Side-chain choices for a minibinder against low molecular weight protein-tyrosine phosphatase

The chemical problem at this site on low molecular weight protein-tyrosine phosphatase was its mixed surface. Acidic and basic side chains sat close together, next to tyrosine rings and exposed backbone, so a binder had to cover the nonpolar parts while compensating polar groups for the water they lost.

Target sequence: MKRVLVLCTGNSCRSQIAEGYLRHFAGDAAEIYSAGIETHGVNPKAIEIMKRDGIDISGHTSNNVNEYTGIEFDYVITVCDNAKESCPYFPTNAVKLHYNFPDPAKAKGNDEEVMEQFREVREMIRKYAQNFVNENLKN

Starting binder, 66 residues: DNPGFASARARRLFFEKVAQIRRVAERQGKAFFRRKIRELARHFVSIGQLTPERAAELVRELIAAQ

The predicted pose of the binder on its target:
């Protein structure tokens, strides 16, 4: 059983969406964890946008990365945008991967425009997660 | 069957999170385990995926097993 940790700054949007898709695609191939530096629960818009793709993440929890110190992971994936924020540091012997995703929580506009940004980021993360699982967990 | 859970999916996620908490608690200690289990159960009750009665039972059983 592989262990995968997904890290983002807040663990409310991007890493939660990624956890949802990674769990969905990986099934029994991996245990999926997510964490951040500042944790305030799962963003309701992330829950809604995932529900629109048939995935219920309302039961997910937001977790501080410090809780996972000393846990051995096979993969650690950071999904923050390095150009616009400080990504969490996590010392590990795991395979370390990174992909820049825009932070949909910072989207501006009316509700419809904000939800469209959540959908766009969701689709980017879904594609990444599916490819990761196919290439790394289900060979 | 899924006594007290809204669905089989809710039950699977709950116990997956319990296993994760237990693994972390091996390093963080029993007080951490008790706190996180209560938080998890309270969360599932608050979102309607677990009944309060079953949550109380599960919390007692999980803490006793530690």
């Amino acid at each position: 059983m592989k262990r995968v940790l997904v890290l983002c700054t807040g663990n409310s949007c991007r890493s939660q969406i990624a956890e949802g898709y990674l769990r969905h695609f990986a099934g029994d191939a991996a245990e999926i964890y997510s964490a951040g530096i500042e944790t305030h629960g799962v963003n309701p818009k992330a829950i809604e946008i995932m529900k629109r793709d048939g995935i219920d993440i309302s039961g997910h929890t937001s977790n501080n990365v410090n809780e996972y110190t000393g846990i051995e992971f096979d993969y650690v994936i950071t999904v923050c945008d390095n150009a616009k924020e400080s990504c969490p540091y996590f010392p590990t012997n795991a395979v370390k991967l990174h992909y820049n995703f825009p932070d949909p929580a910072k989207a501006k506009g009316n509700d419809e425009e904000v939800m469209e940004q959540f959908r766009e980021v969701r689709e980017m993360i879904r594609k990444y997660a599916q490819n990761f699982v196919n290439e790394n967990l289900k060979n | 069957d899924n006594p007290g859970f809204a669905s089989a999916r809710a039950r699977r996620l709950f116990f997956e999170k319990v296993a994760q908490i237990r693994r972390v608690a091996e390093r963080q200690g029993k007080a951490f385990f008790r706190r996180k289990i209560r938080e998890l159960a309270r969360h599932f009750v608050s979102i309607g995926q677990l009944t309060p009665e079953r949550a109380a039972e599960l919390v007692r059983e999980l803490i006793a097993a530690q």

None of this was measured: the structures and the effects on binding were all computed. In each round, a script made one or more swaps in the parent sequence, meaning the best design up to that point. Swaps always refer to the binder.

With F44W, predicted binding suffered. Phe44, on the binder's second helix, had rested against target Gly59, and the tryptophan variant could not be placed reliably. Glycine lets a ring come very close to the backbone, so there may have been no room for a larger one.

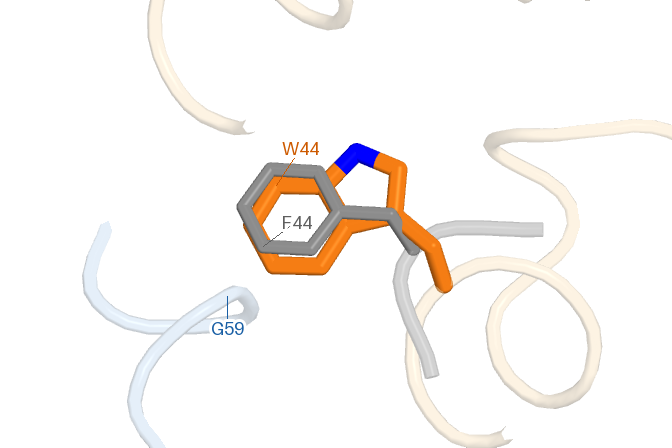
F44W beside target Gly59, with the old side chain in gray, the new one in orange and the target in blue. Each close-up shows one of several predicted models, with close polar atoms joined by dashes; the text goes by what most predictions agree on, which may be fewer bonds.

When R23Q was tried, the parent sequence remained the better predicted binder. On the first helix, binder Arg23 had formed a salt bridge with target Glu31, hydrogen bonded to target Tyr33 and lain against target Arg3 and Ile71. No dependable complex emerged for glutamine. Removing the like charge near Arg3 apparently did not make up for losing arginine's reach and ion pairing.

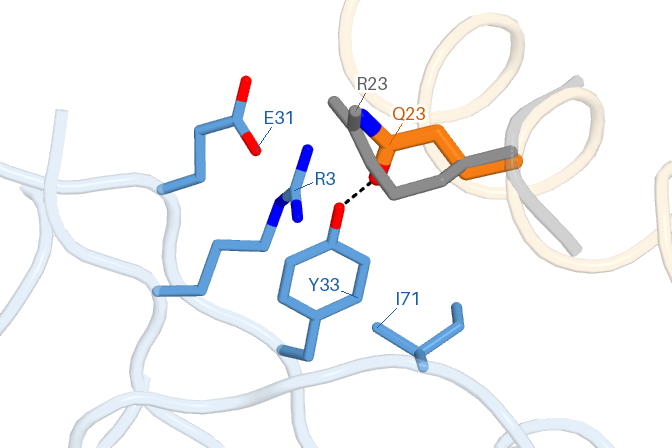
R23Q among target Arg3, Glu31, Tyr33 and Ile71.

Consider Q20V, which tended to worsen modelled binding. Gln20, on the binder's first helix, had hydrogen bonded to the backbone of target Ile32 and leaned on target Tyr33. The variant's position was uncertain, but a valine side chain cannot make that bond, a plausible reason for the decline.

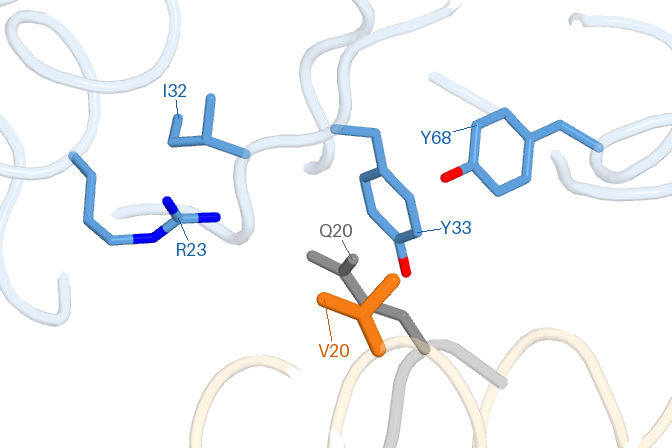
Q20V with target Arg23, Ile32, Tyr33 and Tyr68.

As for A19R, predicted binding improved. Ala19, on the binder's first helix, had made no lasting contact, whereas arginine just reached target Glu31. Attraction between the opposite charges may have helped even with so light a touch. The swap joined the parent sequence.

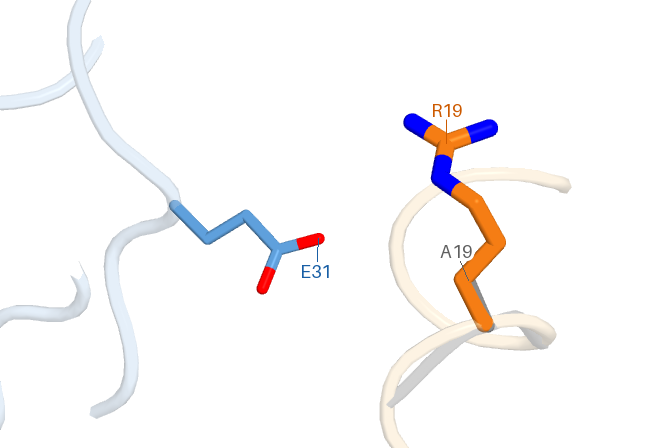
A19R near target Glu31.

Putting in I47N left the parent sequence ahead in computed binding. Ile47, late in the binder's second helix, had sat against target Ser58, and the asparagine variant found no convincing placement. I would infer that a nonpolar side chain covered this bit of loop better than an amide, which is costly to take out of water.

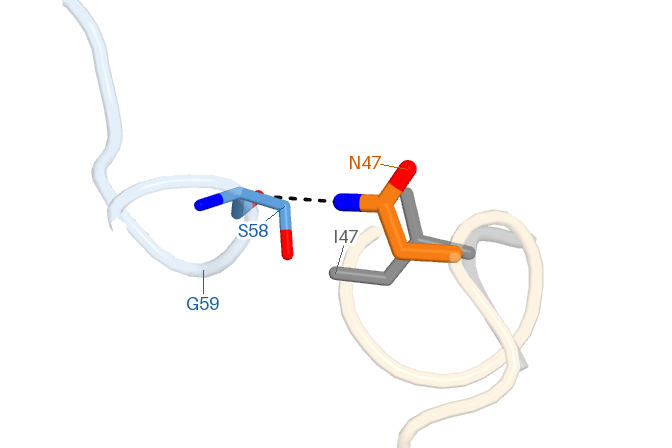
I47N beside target Ser58 and Gly59.

Take K17Q+R23Q+L40S, which made predicted binding far worse. In the parent sequence, Lys17 had paired with target Glu19, binder Arg23 had engaged target Glu31 and Tyr33, and Leu40 on the second helix had grazed target Thr61. Both salt-bridging charges were now gone, and no trustworthy complex resulted. R23Q had already hurt alone, but this round could not apportion the damage.

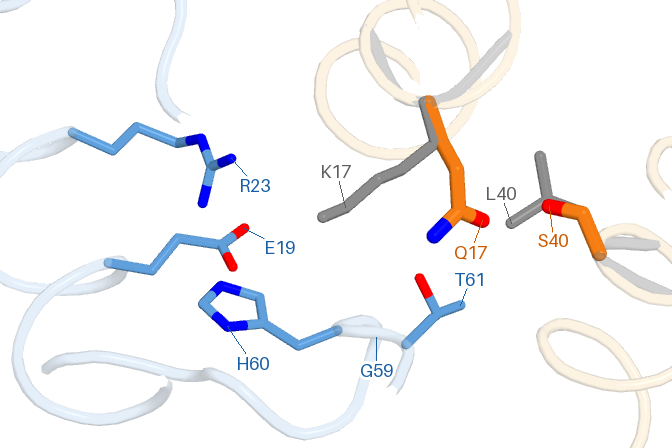
K17Q and L40S, overlaid on the earlier design's pose, with target Glu19, Arg23, Gly59, His60 and Thr61.

In the case of R23F+Q28A+H43T, modelled binding suffered. Binder Phe23 still lay against target Arg3 and Ile71 but lost the polar links to Glu31 and Tyr33. Binder Thr43 stayed on target Gly59 without histidine's hydrogen bonds to the backbone of Ser58 and His60, and Ala28 gave up a faint touch on target Asn66 and Glu67. Elsewhere, binder Leu13 and Glu16 lost packing, and gains such as a hydrogen bond from binder Lys36 to target Asn63 evidently fell short of compensating.

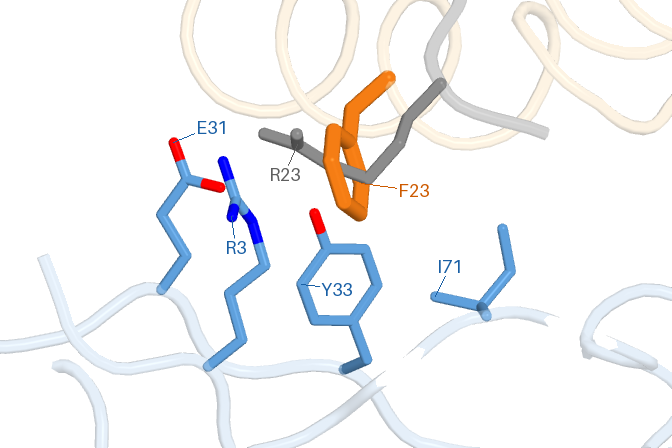
R23F among target Arg3, Glu31, Tyr33 and Ile71.

Once E16M+K36R+I47L went in, the parent sequence was by far the better predicted binder. Methionine could not keep the salt bridge from binder Glu16 to target Arg23. The other swaps preserved chemistry but altered shape, where binder Lys36 had paired with target Glu67 and binder Ile47 had met target Ser58. With no reliable structure, the blame could not be divided.

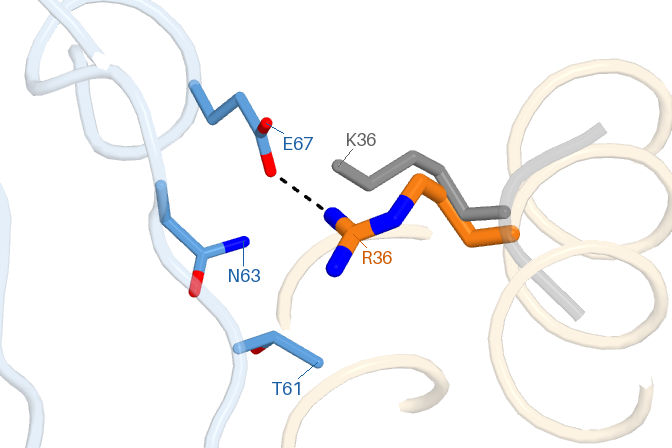
K36R near target Thr61, Asn63 and Glu67.

Consider E16D+I47V+Q49L, which greatly improved computed binding. The binder's shorter Asp16 kept the salt bridge to target Arg23, and Val47 still covered target Ser58. In the binder's loop, Leu49 traded a hydrogen bond to target Asp56 for glancing contacts with Asp56, Ser58 and Gly59. Binder Arg12 gained a bond to the backbone of target Gly27, while binder Phe32 came off target Glu67. These modest shifts did not readily explain so large a gain, and all three swaps were carried forward together.

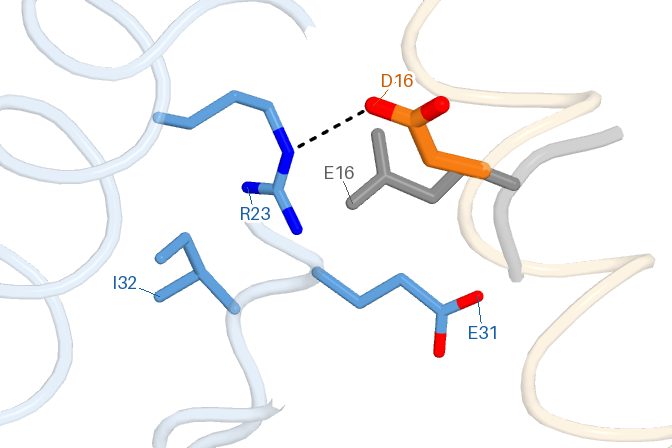
E16D with target Arg23, Glu31 and Ile32.

With L13G+Q20N+R27V, all on the first helix, predicted binding was about the same. Glycine lost the packing of binder Leu13 on target Arg23, Gly59 and His60, and the binder's Asp16 salt bridge went too. Asn20 kept glutamine's contacts with target Ile32 and Tyr33, while Val27 lay against target Gly70 and Ile71 without arginine's backbone hydrogen bond. New bonds from binder Gln28 to the backbone of target Glu67 and Thr69 may have offset the losses. The parent sequence was retained.

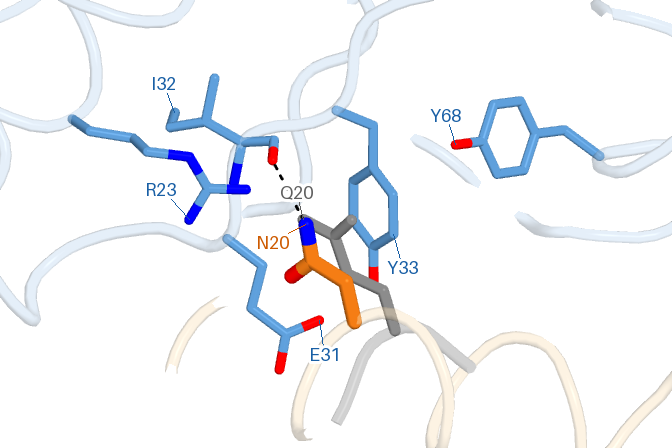
Q20N with target Arg23, Glu31, Ile32, Tyr33 and Tyr68.

When L13N+R27Y+H43F went ahead, the variant fell far behind the parent sequence in modelled binding, and its placement was unresolved. Phenylalanine could not reproduce the bonds from binder His43 to the backbone of target Ser58 and His60. The other swaps made the binder's Leu13 contact polar and removed the arginine bonded to target Gly70. Any of these could have contributed.

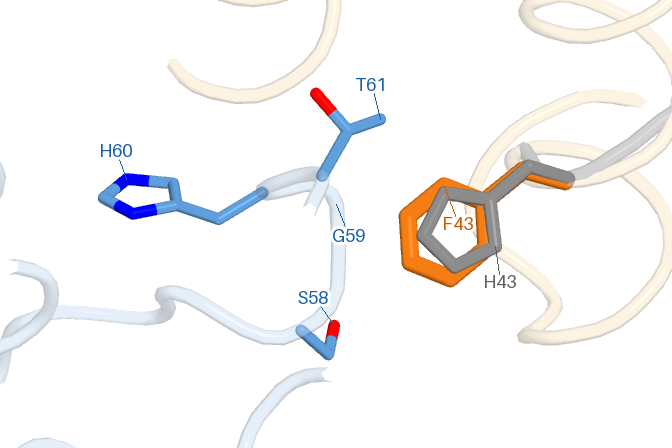
H43F, overlaid on the earlier design's pose, with target Ser58, Gly59, His60 and Thr61.

Take V24A, which tended to improve predicted binding. On the binder's first helix, alanine touched target Tyr68 as valine had. Binder Gln28 gained a hydrogen bond to the backbone of target Asn66 and binder Phe32 returned to target Glu67, although binder Arg12 left target Gly27. The smaller side chain may have let its neighbors settle more comfortably. Ala24 entered the parent sequence.

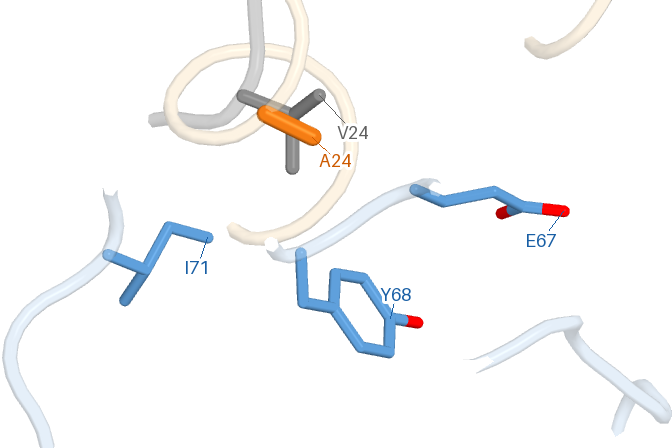
V24A beside target Glu67, Tyr68 and Ile71.

As for K36L, computed binding suffered badly. Lys36, on the binder's second helix, had formed a salt bridge with target Glu67. Leucine only brushed that glutamate, and binder Ala24 lost contact with target Tyr68. The charge pair probably helped hold this whole side of the interface in place.

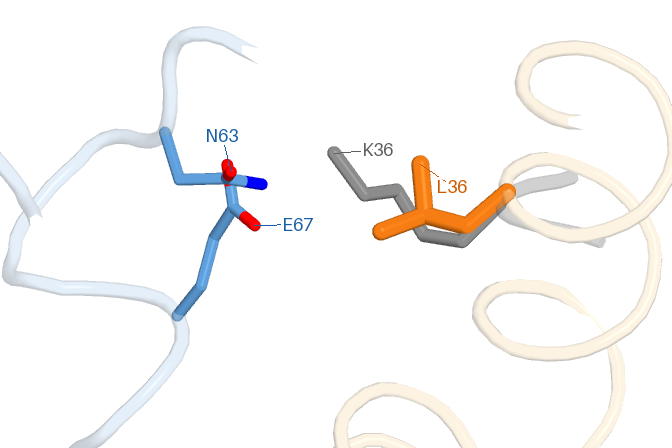
K36L near target Asn63 and Glu67.

After H43Q, the parent sequence was still the stronger predicted binder. Glutamine kept the hydrogen bond to the backbone of target Ser58 and lay against Gly59 and Thr61, but missed the backbone of His60. The salt bridge from binder Asp16 to target Arg23 also disappeared. Histidine's ring seemed better shaped to span both backbone sites.

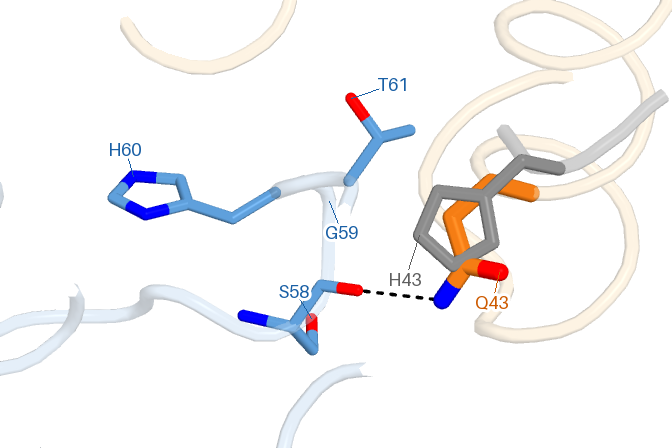
H43Q against target Ser58, Gly59, His60 and Thr61.

Consider Q20F+R23H+L49S, which sharply worsened modelled binding and gave no credible complex. Phenylalanine lacked the amide that had bonded to target Ile32, and histidine, short and mostly neutral, was an unlikely substitute for arginine opposite target Glu31. Binder Leu49 had only skimmed the target, so I would suspect the first two swaps, though neither was isolated.

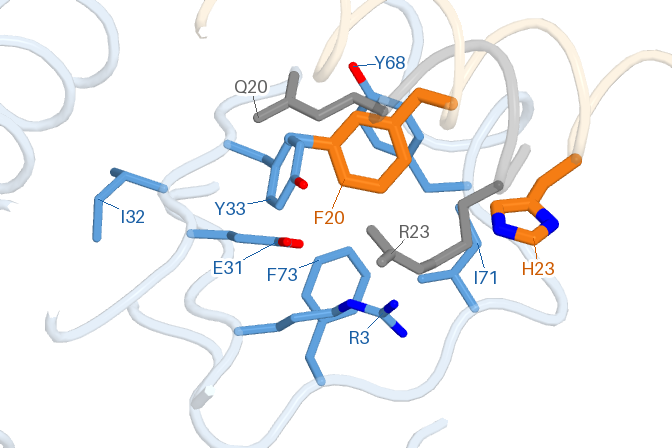
Q20F and R23H with target Arg3, Glu31, Ile32, Tyr33, Tyr68, Ile71 and Phe73.

With L13N alone, predicted binding fell steeply. Binder Leu13 had nestled against target Arg23, Gly59 and His60, whereas asparagine made only marginal contact with target Arg23 and Asp56. Since glycine had been tolerated here alongside two other swaps, lost packing may not be the whole explanation. Perhaps a polar amide was worse than an empty space, or glycine's companions had compensated for it.

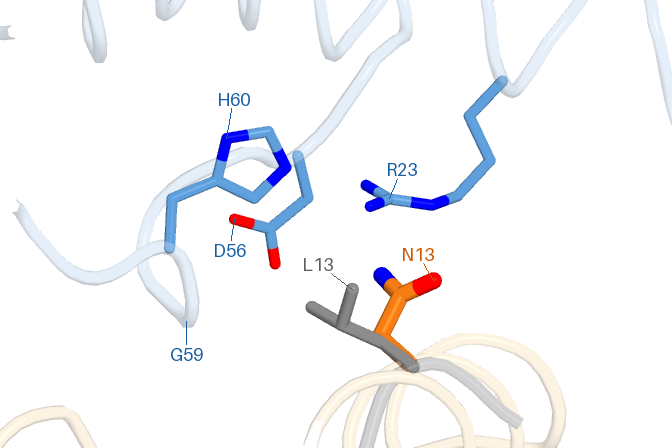
L13N among target Arg23, Asp56, Gly59 and His60.

Introducing L13I+R19S+H43M left the parent sequence far ahead in computed binding. Binder Arg19 had by now formed a salt bridge with target Glu31, which serine could not make. Methionine could not replace histidine's bonds to the backbone of target Ser58 and His60, and isoleucine moved the branch point of the side chain facing target Gly59. The variant had no well-defined placement, and the individual costs remained unknown.

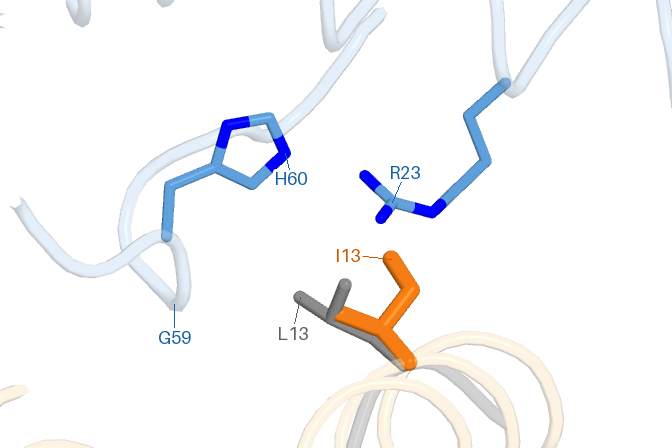
L13I, overlaid on the earlier design's pose, with target Arg23, Gly59 and His60.

Take R23P+A24T+K36Q, which made predicted binding much worse. It removed the binder's partners for target Glu31 and Glu67 and put a larger, more polar group against target Tyr68. Proline may also have distorted the first helix, though the modelled complex was too uncertain to say.

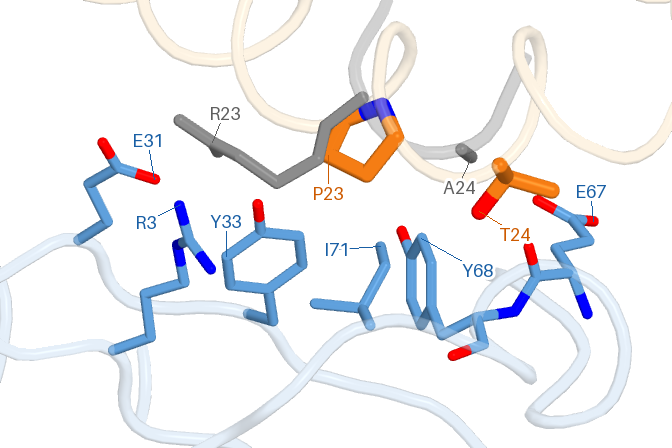
R23P and A24T with target Arg3, Glu31, Tyr33, Glu67, Tyr68 and Ile71.

In the case of L40S alone, modelled binding suffered heavily. Binder Leu40 had only grazed target Thr61, so losing that contact hardly explained the drop. However, binder Lys17 also left target Glu19 for a hydrogen bond to Thr61, and binder His43 came against the same threonine. Leucine may have supported the arrangement of the two helices and their side chains.

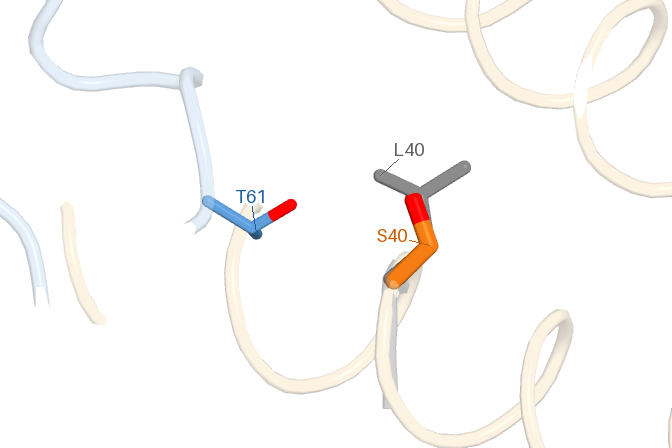
L40S near target Thr61.

The best design overall carried E16D+A19R+V24A+I47V+Q49L. It was predicted to bind far better than the start, with a confidently modelled interface.

Its sequence: DNPGFASARARRLFFDKVRQIRRAAERQGKAFFRRKIRELARHFVSVGLLTPERAAELVRELIAAQ

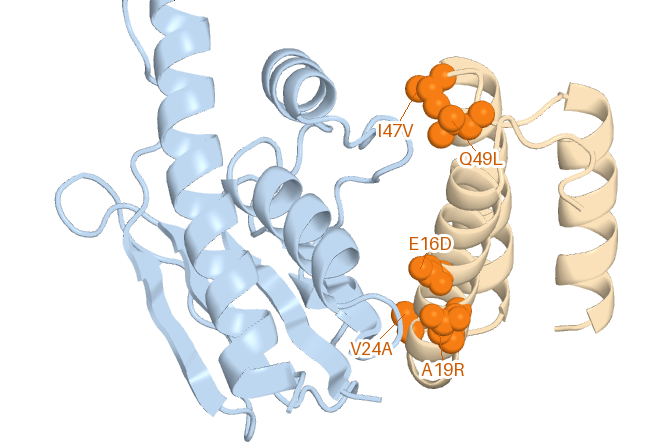
The whole final complex, with the target in pale blue, the binder in pale orange and side chains that differ from the start as orange spheres.

For this target, the predictions favored a binder with well-placed complementary charges: Asp16 opposite target Arg23, Lys17 opposite target Glu19, Arg19 and Arg23 around target Glu31, and Lys36 opposite target Glu67. Single swaps supported the last three of these binder residues. The predictions also favored side chains that bonded to exposed target backbone, namely an amide at binder position 20 for Ile32 and histidine at position 43 for Ser58 and His60.

Between those polar contacts, they favored nonpolar binder residues of the right size: Leu13 and Phe44 over target Gly59, a small Ala24 against target Tyr68, and Leu40 as likely support. Val47 and Leu49 did well near target Ser58, though only tested as a set with Asp16. The changes to avoid, on this computed evidence, were neutralizing binder positions 23 or 36, giving up the backbone hydrogen bonds from 20 or 43, enlarging 44 to tryptophan, and putting small polar side chains at 13, 40 or 47.